An arginine on one of the target's helices offered a binder two things at once: a charged tip to pair with and a long hydrocarbon stem to lean against. The target was an ABC transporter ATP-binding protein from Butyrivibrio, and its partner was a 71-residue minibinder. Every structure and binding outcome here was predicted by a model, not measured.

Target sequence: MIKLNNLTVAYNDNTVISDLTYEFAKGSTAITGSSGIGKTSLINAILSLVPYKGTIESDEKYSVVFQEDRLCPYLTAFKNVRLVCNDKDKITDGFAAMGLSDCMNEKVISLSGGMKRRVAILRAVLADYTTIIMDEPFKGLDADTRLSVMNYVKKMTSGKSVLLVTHDLSEAGFFNCNILNL

Starting binder: MSIFEDFKDFLKGYLGLDDDDAVKNLKDLFRDDKDGFSREDIKDILEALRKAFKDSFDDKDTDKFFKFLLQ

A model of the two together, with the target as the first chain:
């Protein structure tokens, strides 16, 4: 459970979240709305990565797919996932599920944008968590790849809470999300 | 703030790891070398963090965290 009480996030003179009170129940919630900075600022406040007014009550352990891939470019794709997951067979199975078996020993810097994105998603999914937060995780993936990745993510996040930042309500539907519109 | 807490915050902000054991697990991973993590790999990780958090992570922090991770 994550409970926001009168949450306000501002950068100097620019308030991006004002007086937000909301409780994320267990299960999946989509965070929608037109303000990109507001959605990312909410994630960063929940993670205590930015200052905020009000309170955030949480008993969750997080894993995160950030808006940026945040991979280590000179490590291999495999080593990037190995930083958060000790089970090498699970990692290898995950690369296969992502269609990345042939590149898992390539340095991330040599991968395409869509391949990097899938590595970032895999890393987050294979970490140890109770809630996963995903900031536009499927943006930029082609339709067949996107569906394949979404199926894998739904399988691997079964029994976990999901916070999904998306502008695509079909994604919210796929994960059976409650809706928080900012 | 302690070097441990500083590094924990960078791991959370970059790897998305919100786990009290994350720093310990990474130190164990790098020390054991079972998966072929080299000193160069550790430097590459720290450089990725430095580039991502350049306003709060400088060259002195890179050396500090490198020593911390290997000790």
């Amino acid at each position: 459970m994550i409970k926001l009480n009168n949450l306000t996030v501002a950068y100097n003179d620019n308030t991006v979240i004002s007086d937000l009170t909301y409780e994320f129940a267990k299960g999946s919630t989509a965070i929608t709305g037109s303000s990109g900075i507001g959605k990312t600022s909410l994630i960063n406040a929940i993670l205590s990565l930015v200052p905020y007014k009000g309170t955030i009550e949480s008993d969750e352990k997080y894993s995160v797919v950030f808006q940026e891939d945040r991979l280590c470019p000179y490590l291999t794709a495999f080593k990037n996932v190995r930083l958060v997951c000790n089970d090498k067979d699970k990692i290898t199975d995950g690369f296969a599920a992502m269609g990345l078996s042939d590149c898992m020993n390539e340095k991330v810097i040599s991968l395409s944008g869509g391949m990097k994105r899938r590595v970032a998603i895999l890393r987050a999914v294979l970490a140890d968590y109770t809630t996963i937060i995903m900031d536009e995780p499927f943006k930029g993936l082609d339709a067949d790849t996107r569906l394949s990745v979404m199926n894998y993510v739904k399988k691997m996040t079964s029994g976990k809470s999901v916070l999904l930042v998306t502008h695509d309500l079909s994604e919210a539907g796929f994960f059976n999300c409650n809706i928080l519109n900012l | 703030m302690s070097i441990f807490e500083d590094f924990k915050d960078f791991l959370k902000g970059y790897l998305g790891l919100d786990d009290d054991d994350a720093v310990k697990n990474l130190k164990d991973l790098f020390r054991d070398d079972k998966d072929g993590f080299s000193r160069e790999d550790i430097k590459d990780i720290l450089e990725a963090l430095r580039k991502a958090f350049k306003d709060s992570f400088d060259d002195k922090d890179t050396d500090k965290f490198f020593k911390f991770l290997l000790q």

That arginine was R82. In the starting model, the binder's D35 paired with its charge, while L29 and F37 rested against it and the neighboring L83. Nearby, the binder's D41 paired with target K79, and the first helix reached target L47, L49, R70 and L71. All the mutations that followed were in the binder.

## Round 1: L29F and D35I

The modeled complex suggested that L29F with D35I, versus the starting design, greatly loosened binding. No reliable arrangement emerged. L29, in helix 2, had lain against target R82 and L83, and the loop residue D35 had formed salt bridges to R82 and K88. Phenylalanine may have crowded the first site, and isoleucine offered those charges no polar partner.

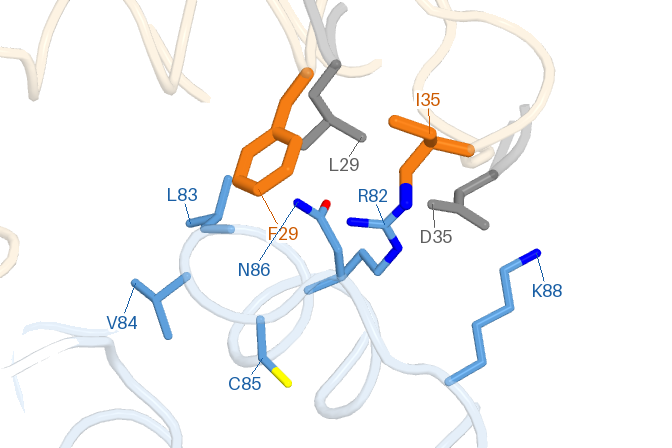
D35I and L29F near target R82, L83 and K88, with old side chains gray, new ones orange and target residues blue. These views use one predicted model apiece and draw its polar contacts as dashes; the discussion ignores those that don't recur across predictions.

## Round 2: F37Y and D41E

F37Y with D41E, compared with the starting design, was predicted to reduce affinity sharply. The model could not place the binder with confidence. The loop residue F37 had nestled against target K79, R82 and L83, with D41 of helix 3 pairing with K79. An added hydroxyl and a longer acid are modest changes, so this corner may have had little spare room.

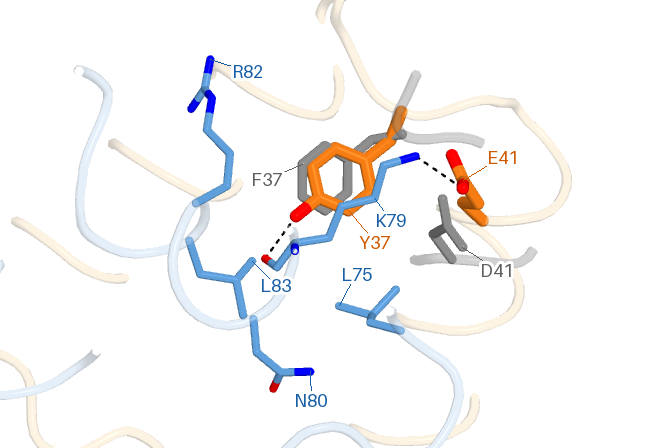
F37Y and D41E beside target L75, K79, R82 and L83.

## Round 3: D18N and F37S

D18N with F37S likely made the design a looser binder. The loop residue N18 still hydrogen-bonded to the backbone of target Y62, but S37 gave up the ring's contacts and only grazed target Y74 and K107. The binder shifted, and its K12 and Y14 lost their backbone partners. Removing the large ring plausibly unseated it, although the mutations were not separated.

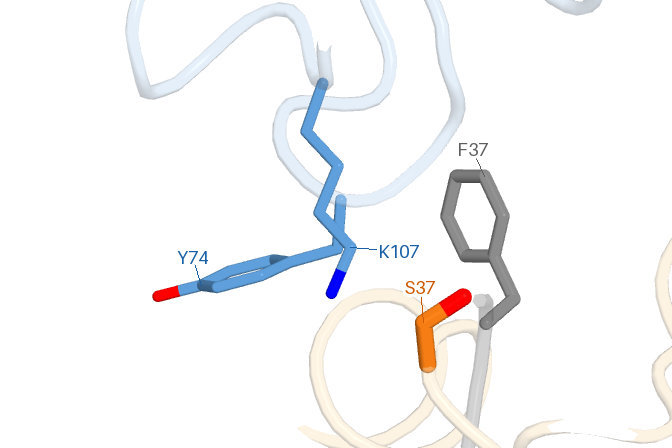
F37S near target Y74 and K107, with the old binder laid onto the new pose.

## Round 4: G13R and Y14F

Next came G13R and Y14F, both in helix 1. Predicted binding was enhanced, and this became the best design so far. R13 kept the backbone hydrogen bond to target R70 and added contact with L49. F14 lost tyrosine's hydrogen bond to the target's L71 backbone, but stayed against R70 and L71 and reached C72. Meanwhile, the binder's L15 moved from target L83 to R123, and D18 left Y62. Broader nonpolar contact may have outweighed the lost bonds, with the credit belonging to the pair.

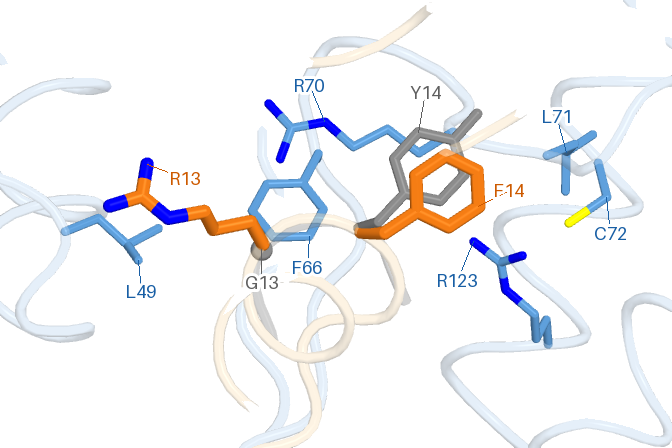
Y14F and G13R among target L49, R70, L71 and C72.

## Round 5: R13M and F14M

When introduced into this new best, R13M and F14M severely impaired predicted binding. No dependable complex remained to inspect. Methionine is hydrophobic, but it has neither arginine's charge nor phenylalanine's flat, rigid face. Greasiness alone apparently did not satisfy the surface around target L49, R70 and L71.

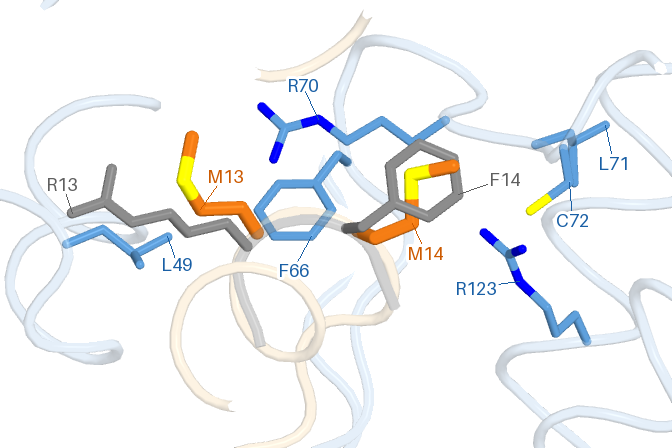
F14M and R13M near target L49, R70, L71 and C72.

## Round 6: R13F and D35E

R13F in helix 1 and D35E in the loop weakened modeled binding greatly. F13 retained the backbone bond to target R70 and lay against L49 and R70. E35, however, barely reached target R82 and K88, and the salt bridges disappeared. The charge was unchanged, so the extra length may have misplaced it, though losing R13 could also have mattered.

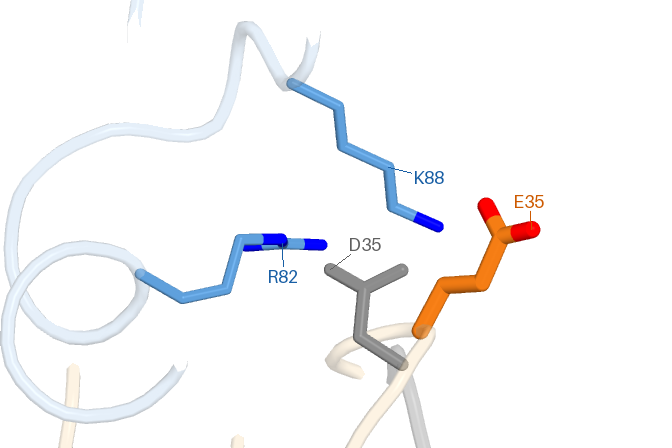
D35E beside target R82 and K88, with the old binder laid onto the new pose.

## Round 7: K12E and L15I

The modeling suggested that K12E with L15I, both in helix 1, loosened binding drastically, leaving no trustworthy pose. The binder's K12 had hydrogen-bonded to the backbone of target L47 and touched L49. Glutamate cannot donate such a bond from its side chain. Isoleucine, which branches closer to the backbone than leucine, may also have fitted poorly against target R123.

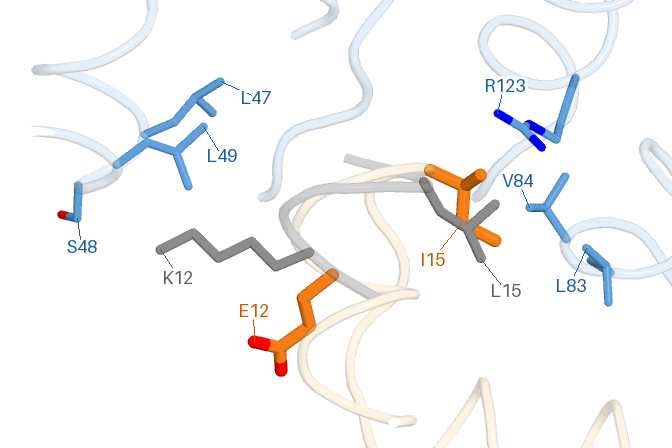
L15I and K12E near target L47, L49 and R123.

## Round 8: L15E and D35Y

L15E with D35Y was predicted to reduce affinity steeply. An acid near target R123 might sound attractive, but it replaced a nonpolar contact. Tyrosine put a bulky ring where a short acid had met target R82 and K88. With no credible complex, either explanation remained conjecture.

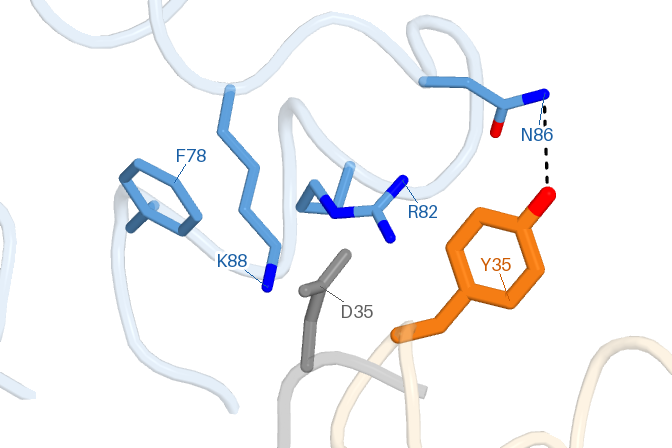
D35Y near target F78, R82, N86 and K88.

## Round 9: L15S and D41N

L15S with D41N likely made a looser binder than the best design so far. S15 left target R123 and formed a backbone-to-backbone hydrogen bond with V64. N41 touched target L75 and exchanged the salt bridge to K79 for a hydrogen bond. The new contacts apparently did not repay the loss of leucine's bulk and aspartate's charge.

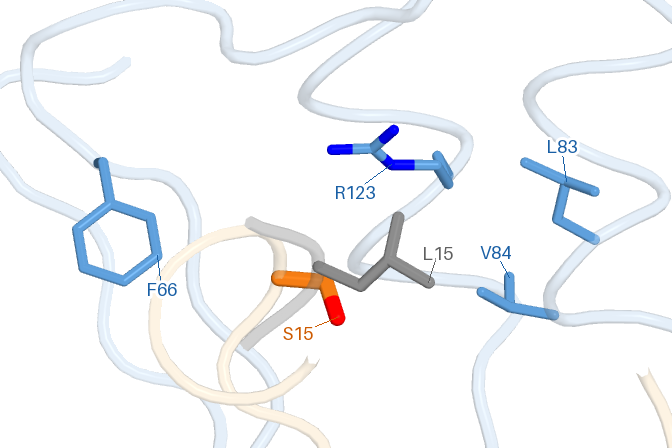
L15S among target F66, L83, V84 and R123.

## Round 10: K12F and D41Q

K12F and D41Q were then examined together. Predicted binding was greatly diminished, and the binder found no convincing position. Phenylalanine lacked lysine's hydrogen-bonding tip for the target's L47 backbone, and glutamine lacked the charge to pair with target K79. Polar links at separate parts of the interface were probably lost together.

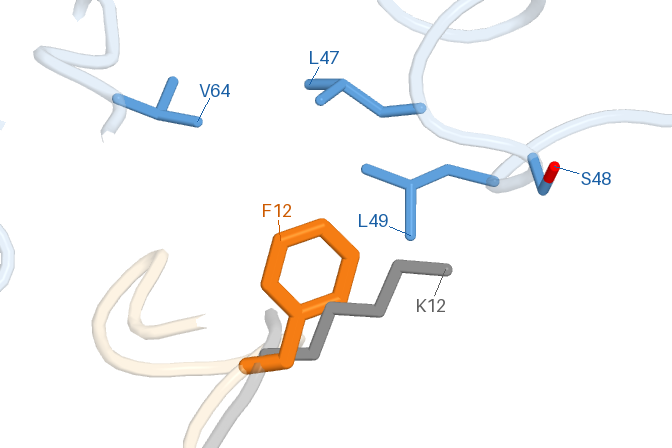
K12F near target L47, S48 and L49.

## Round 11: L29Q and A48I

When introduced together, L29Q and A48I badly impaired predicted binding. Q29 made hydrogen bonds to target R82 and N86 but let go of L83, and the binder's D35 lost its salt bridge to R82. In helix 3, I48 touched target C72 as alanine had, while the binder's I45 lost that contact. New hydrogen bonds seemed a poor exchange for a well-seated leucine, and the larger I48 may have displaced its neighbor.

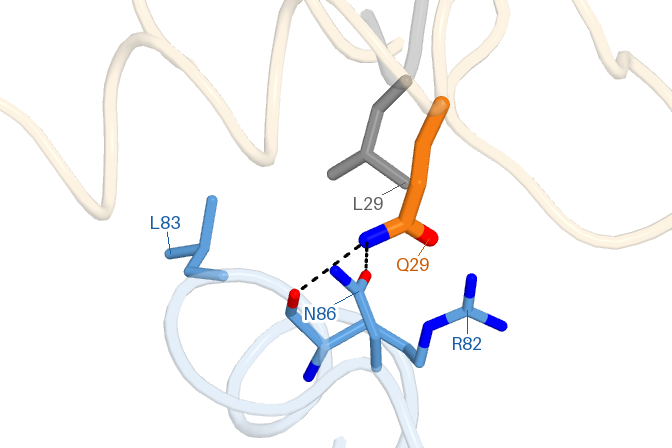
L29Q beside target R82, L83 and N86.

## Round 12: I45Y and A48E

I45Y and A48E, both in helix 3, weakened computed binding substantially. Y45 kept target C72 and traded L75 for L83, while E48 touched C72 and P73. Contact remained plentiful, so its chemistry may have been the trouble: a hydroxyl and a charge had arrived on a largely nonpolar patch.

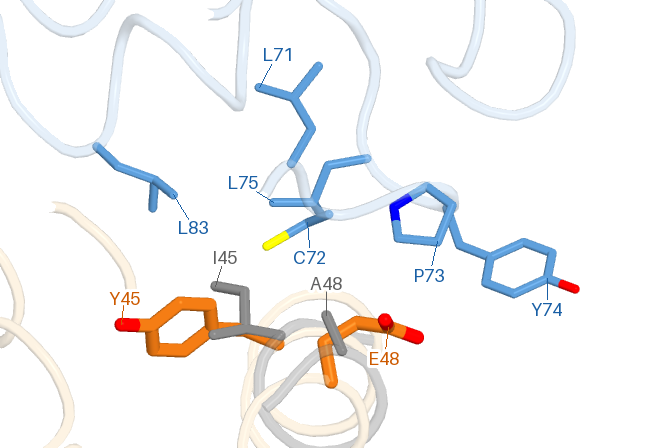
I45Y and A48E near target C72, P73, L75 and L83.

## Round 13: L29A and K34Q

The modeled complex suggested that L29A with K34Q loosened binding greatly. A29 lost target L83 and scarcely met R82, and the binder's D35 again lost its salt bridge to R82. The loop residue K34 had only brushed R82, and Q34 made no lasting contact. That made the shortened leucine the likelier cause.

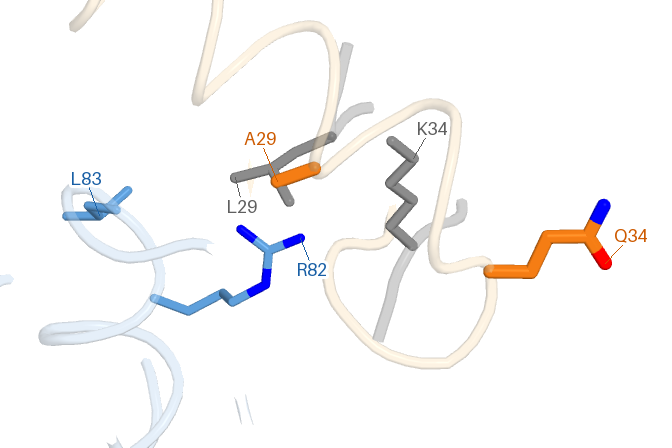
L29A and K34Q near target R82 and L83.

## Round 14: L29A and F37M

L29A with F37M was predicted to reduce affinity by a wide margin. M37 reached the same target residues as phenylalanine, K79, R82 and L83, but A29 again lost L83. The binder's G36 also lost its backbone hydrogen bond to K79. The recurring loss with L29A pointed toward leucine's importance, without clearing methionine.

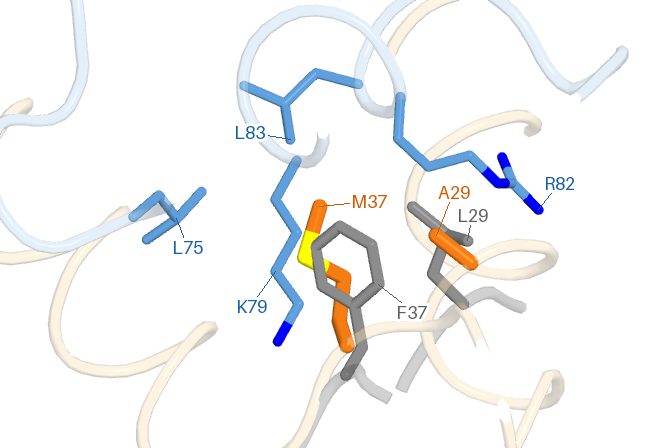
F37M and L29A among target K79, R82 and L83.

## Round 15: D44A and K60A

D44A with K60A likely made the design a looser binder. In helix 3, A44 still touched target Y74 and L75, and position 60, in helix 4, had no persistent target contact before or after. Elsewhere, the binder's K12 slipped off target L49 while other contacts formed. These changes did not clearly explain the outcome.

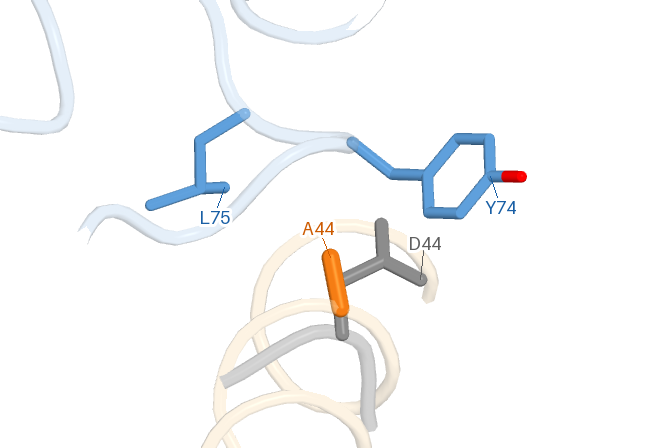
D44A beside target Y74 and L75.

## Round 16: L26I and D35N

This round examined L26I and D35N. Predicted binding was enhanced, and both were carried forward in the best design so far. In helix 2, I26 only skimmed target L83, as leucine had. N35 replaced the salt bridges to target R82 and K88 with a hydrogen bond to R82, so a negative charge was not essential here. Asparagine kept aspartate's size and polarity, which may have suited the loop, though the contacts did not reveal which mutation helped.

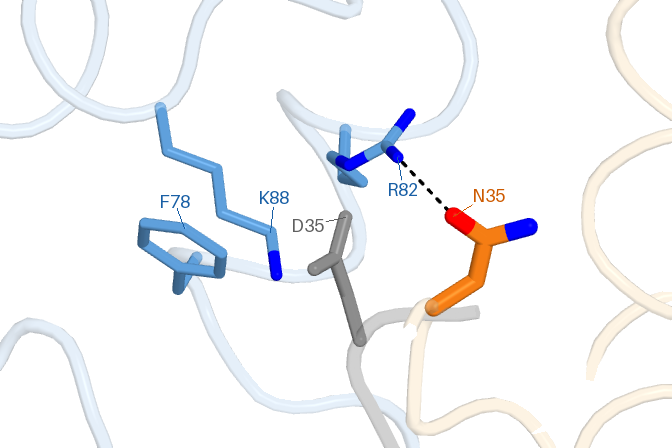
D35N near target F78, R82 and K88.

## Round 17: K12Y and D61E

When introduced into that design, K12Y and D61E impaired predicted binding. Y12 still hydrogen-bonded to the target's L47 backbone and lay against L47 and L49. Position 61, in helix 4, stayed clear of the target, while the binder's D44 lost target L75. The contacts offered no clear cause, although lysine's charge or flexibility may have mattered.

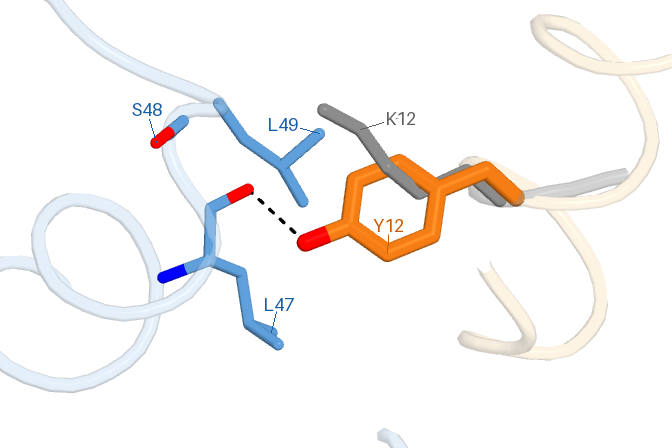
K12Y beside target L47, S48 and L49.

## What the predictions favored

The overall best was the round 16 design, carrying G13R, Y14F, L26I and D35N. Its modeled interface was confident, and it was predicted to bind far better than the start.

Final binder: MSIFEDFKDFLKRFLGLDDDDAVKNIKDLFRDDKNGFSREDIKDILEALRKAFKDSFDDKDTDKFFKFLLQ

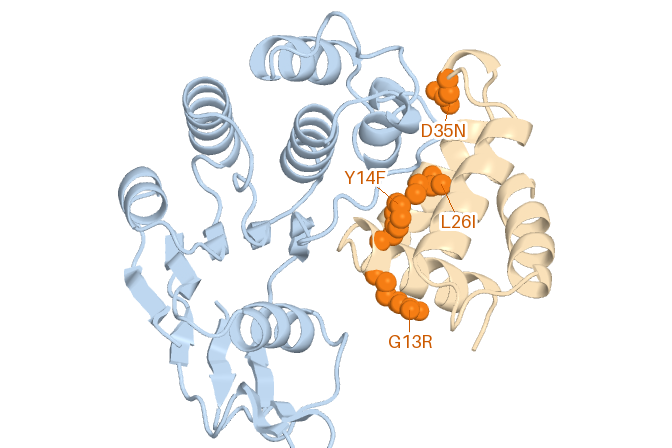
The whole final complex, with the target pale blue, the binder pale orange and side chains that differ from the start as orange spheres.

Because mutations came in pairs, each preference was an inference. Around target R82 and L83, the predictions favored leucine at binder position 29, phenylalanine at 37 and a short polar residue at 35, with asparagine in the best design. Target K79 was best served by aspartate at 41 and a backbone hydrogen bond from G36. The patch at target C72 and L75 suited the nonpolar A48 and I45, with D44 alongside.

On helix 1, the predictions favored lysine at 12 for the target's L47 backbone, arginine at 13 beside R70, phenylalanine at 14 against R70, L71 and C72, and leucine at 15 against R123.

They argued against shrinking or reshaping the hydrophobic residues at 14, 15, 29 and 37, putting polar groups at 45 and 48, lengthening position 35, or replacing K12 or D41. Although the site was rich in arginine and lysine, no design with an added acid improved predicted binding. The models favored closely fitting nonpolar side chains, held by well-placed polar links.